User: The target is a sensor histidine kinase from Staphylococcus aureus, possibly just one domain of it: MHQVKTPITASKLLLEDPDEHVISNVRNEVLQIDNYTNLALNYLKLMNQKTYMVFMEVSVDELIRPLIKRYAIQFIHHQTKLHYEKSEAVILTDAKWASIMIEQILNNELKYARGKDVWITFDENTKKLSIRDNGIGI

The starting design is a 77-residue minibinder: DDEVLLVIEDQLGPNRRVRIVYERVGGIQVFTIDYIDDDDDPKLSVRVTKGPDESPAEFFIRFLRKLDDFLDEVRAL

Predicted starting complex, target first:
Amino acid sequence: MHQVKTPITASKLLLEDPDEHVISNVRNEVLQIDNYTNLALNYLKLMNQKTYMVFMEVSVDELIRPLIKRYAIQFIHHQTKLHYEKSEAVILTDAKWASIMIEQILNNELKYARGKDVWITFDENTKKLSIRDNGIGI
Amino acid sequence: DDEVLLVIEDQLGPNRRVRIVYERVGGIQVFTIDYIDDDDDPKLSVRVTKGPDESPAEFFIRFLRKLDDFLDEVRAL
């Protein structure tokens, strides 16, 4: 998957025909490169270490909040309103693996939720993490 | 033995959602990815079952690849 190549190409095109928004748009493409690079490094770490999943009690808030913080600038740039309902719940999971999976969903939201709202909620009764946007699938 | 370990739902619109279920079924680790629209039955479904000789990392990476492709595919519908 050449996911890093697209934002590099987009940055080159933006710089060849700049408009009043070029700095902001190039910054967003650089953040996308950073996100994909970090995901690729996480994949390599998993492959090299042959790490077993370690299920332990993980605070849902402690799992989600760092991801929101990491992606905050990109959501603001996309004019996407992020609605996070803080949860005091604890789940049994591997925090590293769950974090990577949620990050993949968030990257997909960034592709498709420009100018929209995104909700992140956790239902303690069903143990369901929900990520919702008000987008109309295209 | 049968235990749902994690459910993540990505709601793409009022009547469109992707449900990811990570569970243990008879001691076997399984990810299920369902695309669900207007009715209750999945329109698209991918099941990723951990093989007995597959490491947990290999299993998870295989699931992540399928999830990425699945999410992009349903967004294009």

Where do they meet?

Model: The binder's first strand pairs with the target strand carrying L129 and I131. The binder's helix lies against the target's helices, meeting nonpolar L46, W97, M101 and I105 and, farther along, polar N108, E109 and K111. Every structure and binding outcome here is a prediction from modelling, not a measurement.

User: Can I order A to R at position 76 without worrying about losing binding?

Model: Yes, predicted binding holds steady. Near the end of the binder's helix, neither residue keeps a contact with the target, so the added charge has no evident partner. A76 stays.

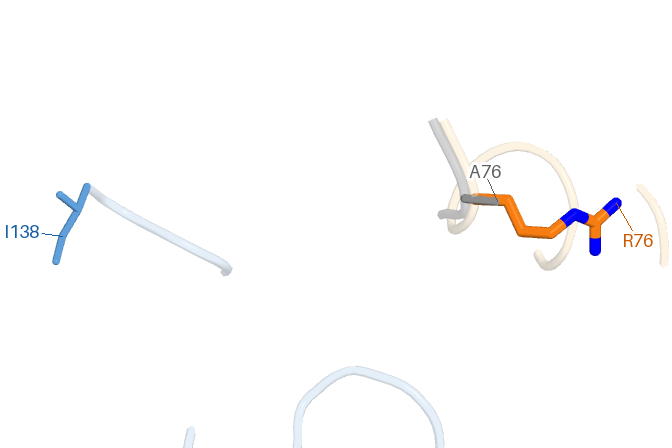
A to R at position 76 near target I138, with the old side chain gray, the new one orange and target residues blue. Here and below, any dashes link polar atoms that lie close in one sampled model; the description keeps to bonds found in a majority of the models.

User: Is V to I at position 7 better, worse or the same for binding?

Model: The same, as modelled. Both residues in this binder loop rest against target K128 and form a backbone hydrogen bond with L129. The extra carbon finds nothing new, and V7 stays.

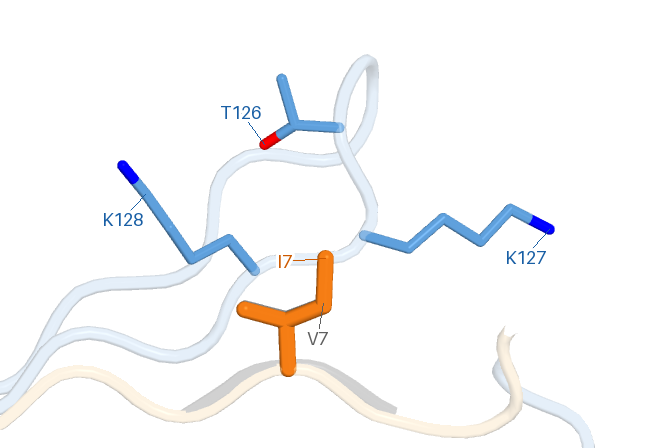
V to I at position 7, with target T126, K127 and K128.

User: Does L to P at position 77 make this a weaker binder?

Model: Not weaker, just equivalent in the prediction. This is the binder's last residue, beyond the helix, and it has no lasting target contact in either form. The mutation is not kept.

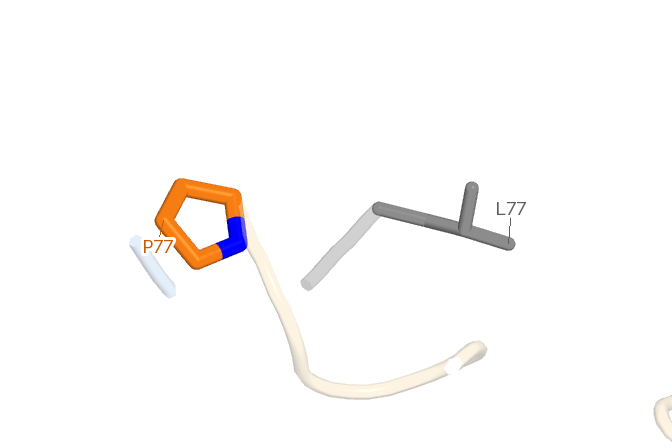
L to P at position 77, with the old binder laid onto the new pose and no target residue close enough to draw.

User: Can I order V to T at position 7 without losing binding?

Model: Yes, binding is expected to hold. T is shaped like V but carries a hydroxyl, and it keeps the same contacts with target K128 and L129. The position appears to tolerate some polarity. The starting design remains the best so far.

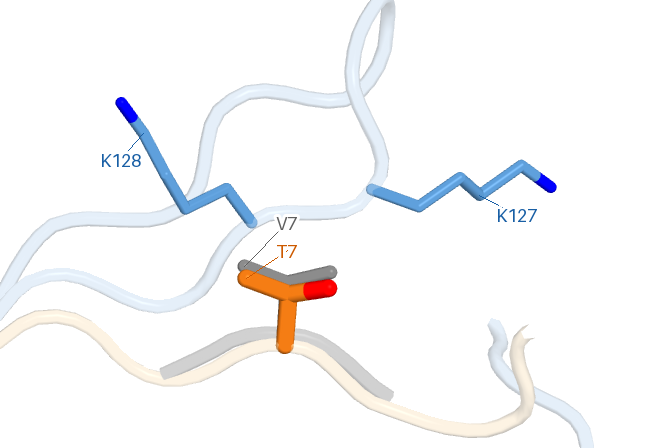
V to T at position 7, with target K127 and K128.

User: How does V to P at position 7 compare?

Model: Better, by prediction, and it becomes the best design so far. P keeps the contacts with target K128 and L129, while nearby binder residues gain some: E3 with target F55, L5 with M101 and L6 with L129. The ring restricts the backbone as V, I and T cannot, which may settle the loop against the target.

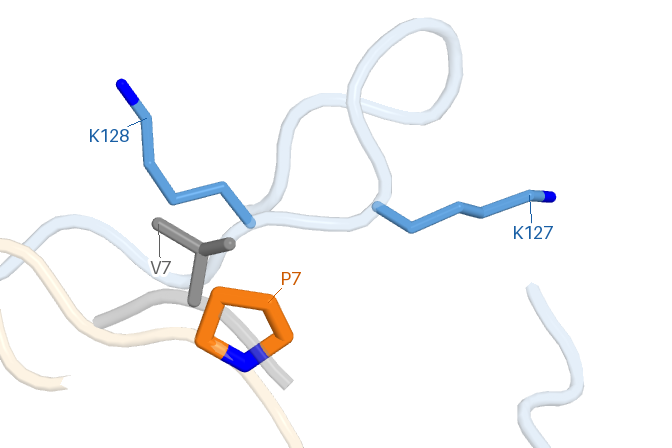
V to P at position 7, with target K127 and K128.

User: Would F to M at position 63 weaken binding?

Model: Yes, predicted binding is far weaker, so F63 stays. Both residues touch target M101 from the binder's helix. Although binder L64 gains contact with M101, E58 loses target M47 and D68 loses its hydrogen bond to target Q3. The rigid aromatic ring may seat the helix in a way that flexible M cannot.

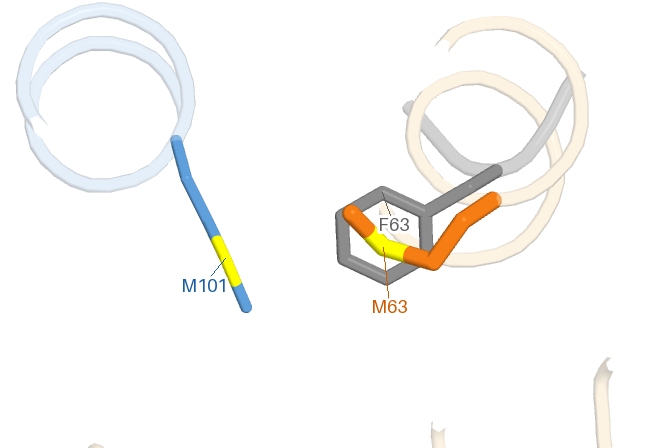
F to M at position 63, with target M101.

User: Can I order E to K at position 9 and expect to keep binding?

Model: No, predicted binding drops sharply, and the mutation is discarded. On the binder's first strand, E9 forms a salt bridge with target K128 and backbone hydrogen bonds with L129 and I131. K9 loses these and touches target R132 as the pose shifts. Binder P7 also loses its bond to target L129. A positive charge beside K128 probably disrupts the strand pairing.

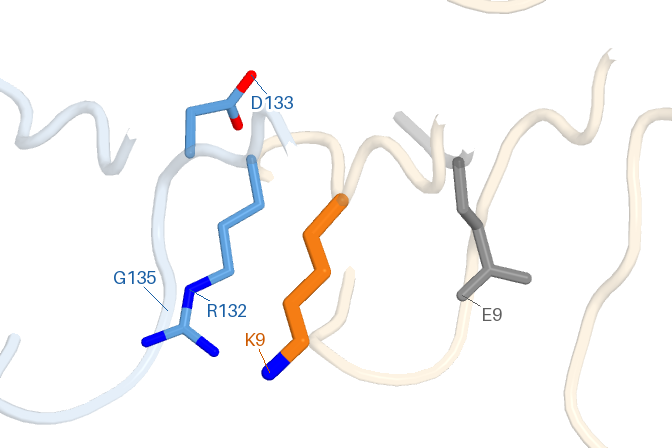
E to K at position 9, with the old binder laid onto the new pose and target R132, D133 and G135 drawn.

User: Is E to R at position 3 better, worse or the same as the best design so far?

Model: About the same in the prediction. E3, in the binder's opening loop, lies against target F55, whereas R3 has no stable contact. That interaction seems to contribute little, but E3 stays.

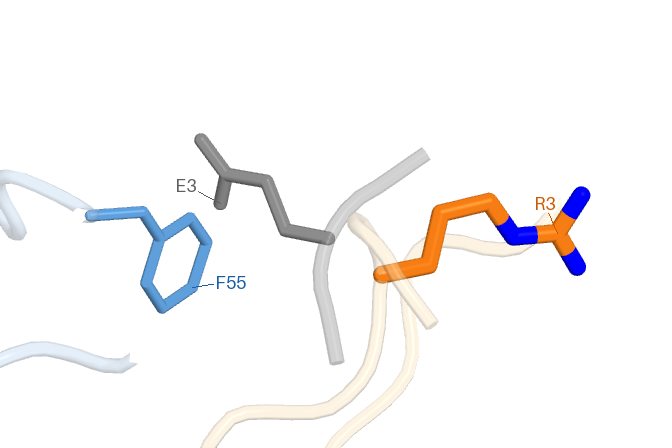
E to R at position 3, with target F55.

User: Does L to M at position 67 make a weaker binder?

Model: Yes, it is predicted to be weaker, so L67 stays. This binder helix residue touches target Q104, and M reaches M101 as well. However, binder I8 loses target L129, A57 loses L46 and E58 loses M47. The longer side chain may gain its contact by disturbing the fit elsewhere.

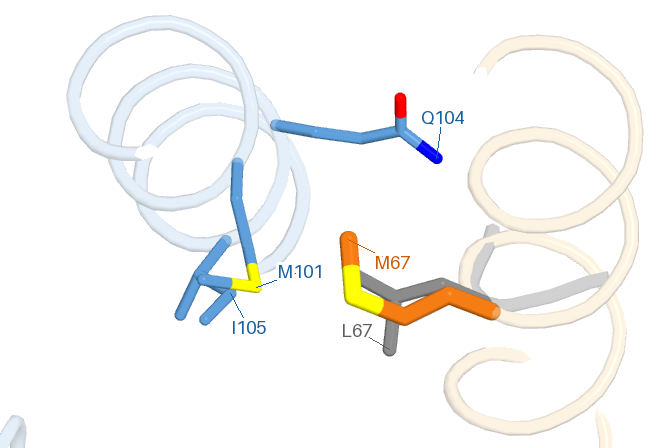
L to M at position 67, with target M101, Q104 and I105.

User: Is Q to E at position 11 safe to order?

Model: Yes, modelled binding is about unchanged. Both residues on the binder's first strand make backbone hydrogen bonds with target I131 and D133 and lie against R132. The new negative charge forms no salt bridge, and Q11 stays.

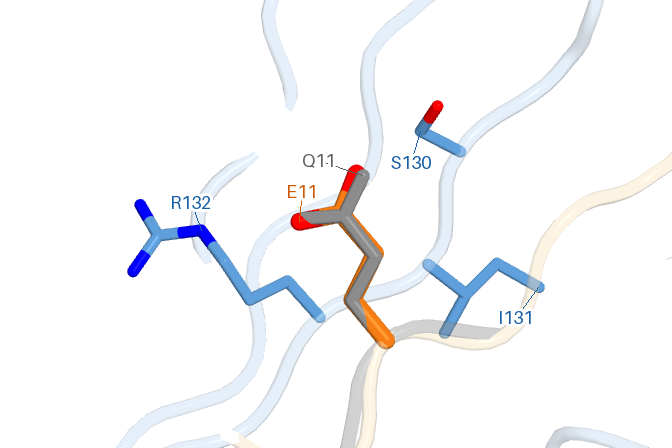
Q to E at position 11, with target S130, I131 and R132.

User: Is P to D at position 56 better, worse or the same?

Model: Better, as computed, and it is carried forward. At the start of the binder's helix, P56 touches target Y52. D keeps that contact, adds M53 and hydrogen bonds to the M53 backbone, which P cannot do with its side chain. Binder F59 and F60 also reach target M53, though I20 loses I105 and L67 loses Q104. The new bond plausibly anchors the helix to this target loop.

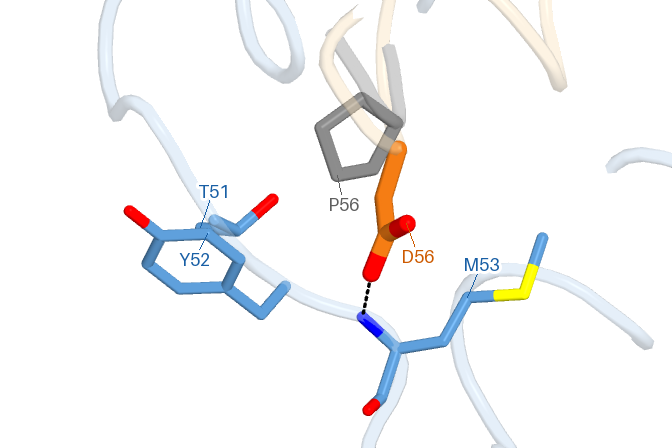
P to D at position 56, with target T51, Y52 and M53.

User: Do I to V at position 8 and D to L at position 10 together weaken binding?

Model: No, predicted binding is stronger, and both are kept. On the binder's first strand, V8 retains target L129 but gives up the contacts I8 had with M101 and I105. D10 lies against nonpolar target I105, close to the like charges of E109 and D133. L10 removes that charge and packs against I105 and I131. Relieving repulsion is a plausible explanation, but neither mutation is tested alone, so neither can take the credit.

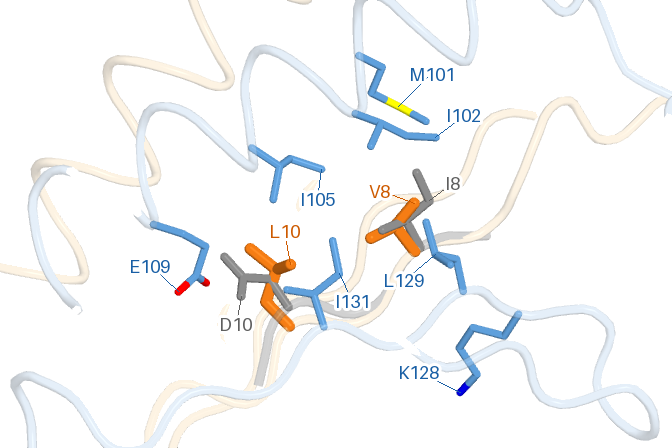
I to V at position 8 and D to L at position 10, with target M101, I105, E109, L129 and I131 among the residues drawn.

User: Can I order Y to H at position 22 without worrying about binding?

Model: Yes, binding is predicted to improve, making this the best design so far. On the binder's second strand, Y22 touches target M53 and F55, while the smaller H touches only M53. Binder L5 trades target D94 for W97, a more natural partner for a nonpolar side chain. Other contacts disappear, though, so the gain has no clear explanation.

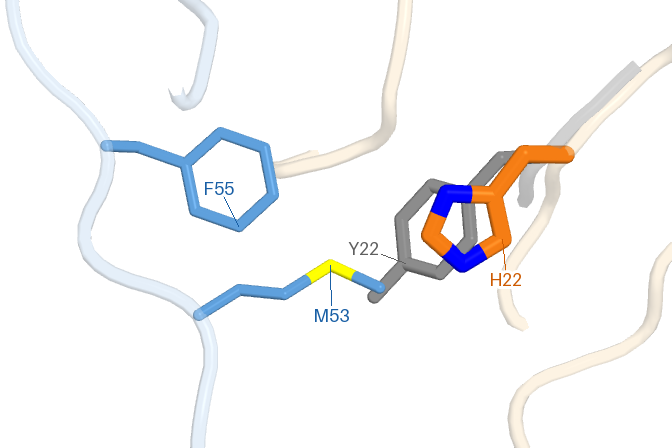
Y to H at position 22, with target M53 and F55.

User: How does D to Q at position 68 compare?

Model: About the same, by prediction. From the binder's helix, D68 hydrogen bonds to target Q3 and forms a salt bridge with K111. Q only grazes target Q3 and Q104, and binder D72 loses its bond to target N108. These polar links may be worth little because they compete with water. D68 stays.

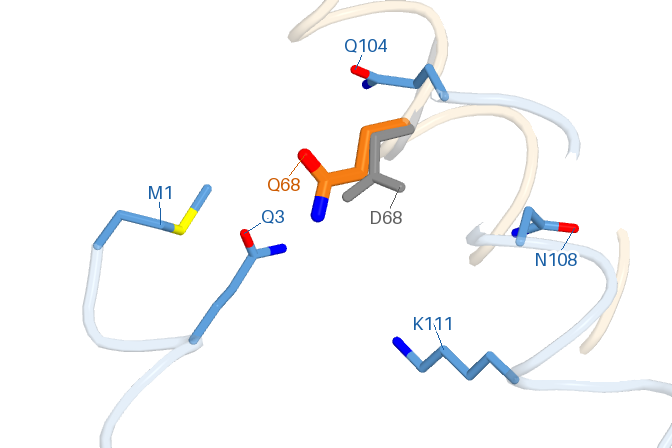
D to Q at position 68, with target Q3, Q104, N108 and K111 among the residues drawn.

User: Do K to L at position 43 and A to Q at position 57 together make a weaker binder?

Model: Not weaker, just equivalent as modelled. Position 43, on the binder's fourth strand, has no lasting target contact either way. In the helix, Q57 keeps the packing of A57 against target L46 and M47 and adds hydrogen bonds to the backbones of L46 and T51. The pair shows no net benefit from them, and neither mutation is kept.

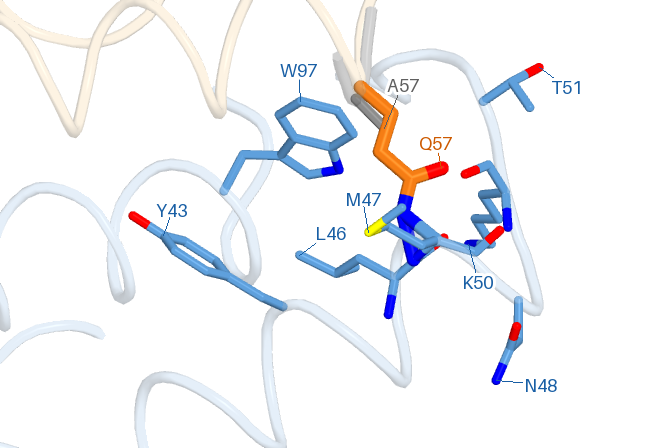
A to Q at position 57, with target L46, M47 and T51 among the residues drawn.

User: Can I order L to I at position 67 without losing binding?

Model: Yes, binding is expected to hold. In the current design L67 only brushes target I105, while I rests against Q104. Binder D68 gains a hydrogen bond to target N108 as R75 loses one. A branched side chain may fit here more easily than the longer M, though M is tested in an earlier design. L67 stays.

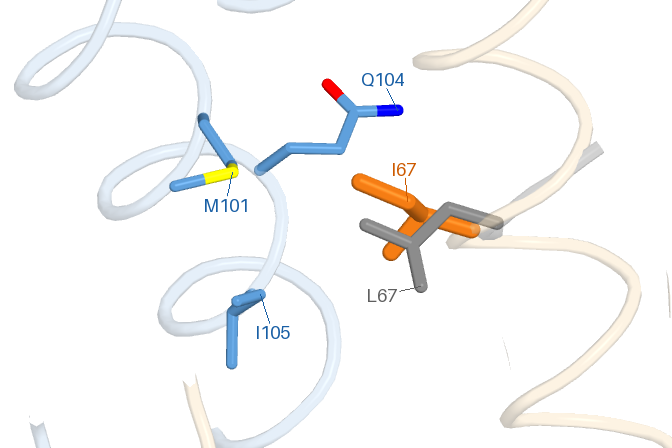
L to I at position 67, with target M101, Q104 and I105.

User: Is I to L at position 61 better, worse or the same?

Model: The same, in the prediction. On the binder's helix, I61 touches target Y43 and M47, and L keeps only Y43. Either nonpolar shape seems adequate, and I61 stays.

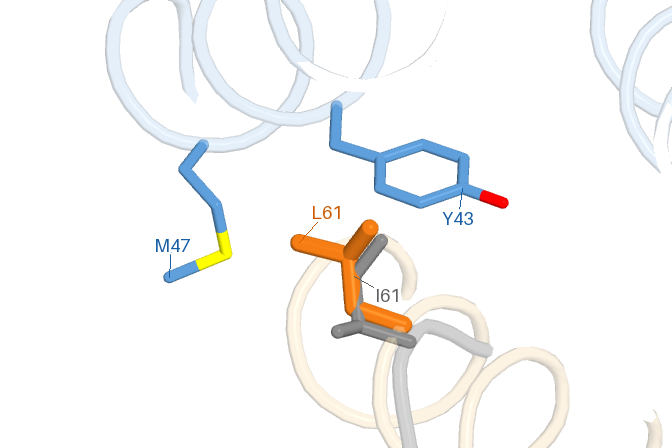
I to L at position 61, with target Y43 and M47.

User: Would R to H at position 75 weaken binding?

Model: No, predicted binding is equivalent. Late in the binder's helix, H keeps the hydrogen bond to target N108 and the packing against Y112, but loses the salt bridges R makes with E109 and D133. Those charge pairs appear dispensable, though R75 stays.

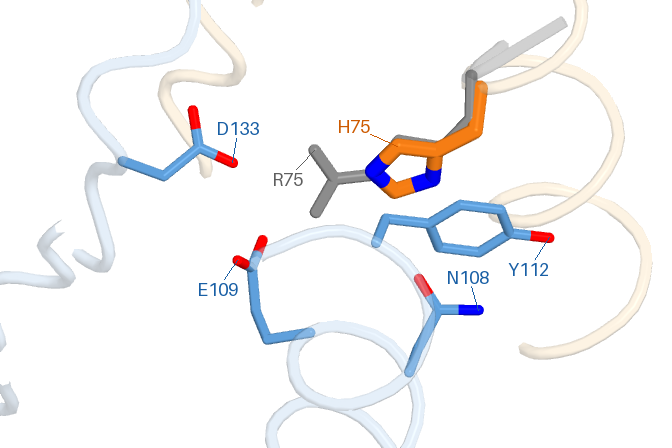
R to H at position 75, with target N108, E109, Y112 and D133.

User: Can I order V to I at position 21 without risking binding?

Model: Yes, computed binding holds steady. Neither residue on the binder's second strand keeps a target contact, so the added bulk has little chance to matter. V21 stays.

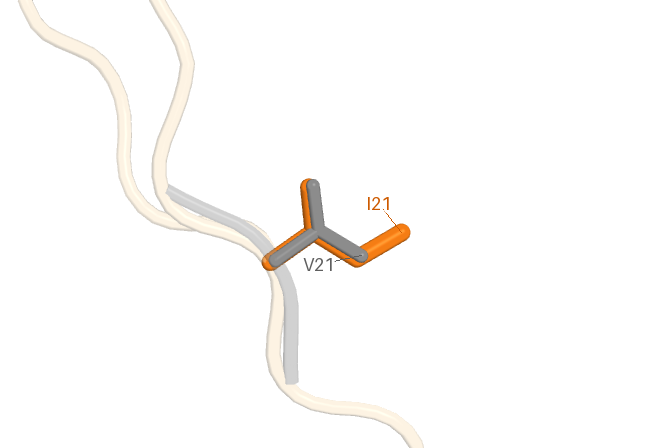
V to I at position 21, with no target residue close enough to draw.

User: Which design is best overall?

Model: The one carrying P7, V8, L10, H22 and D56. It has a confidently modelled interface and is predicted to bind far better than the start: DDEVLLPVELQLGPNRRVRIVHERVGGIQVFTIDYIDDDDDPKLSVRVTKGPDESDAEFFIRFLRKLDDFLDEVRAL

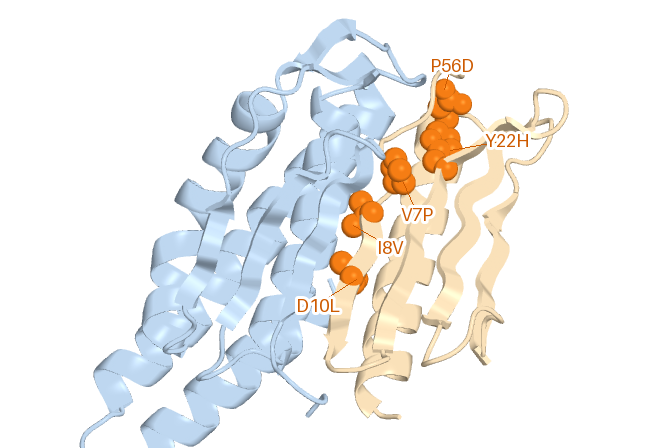
The final complex, with the target pale blue, the binder pale orange and side chains that differ from the start as orange spheres.

User: What does this target want from a binder?

Model: The predictions favor a strand whose backbone pairs with target L129, I131 and D133. On the binder, they favor rigid P7 leading into it, acidic E9 beside target K128, and nonpolar V8 and L10, as a pair, facing target I105, L129 and I131. H is preferred to Y at position 22, against target M53.

In the binder's helix, they favor D56 bonding to the target's M53 backbone and aromatic F63 against M101. F60 and L64 also cover the target's helices, though neither is varied. Position 61 accepts I or L, as does 67, and the salt bridges at 68 and 75 can each be given up.

The predictions argue against K at position 9 and M at 63 or 67, and give no reason to change positions that make no contact with the target.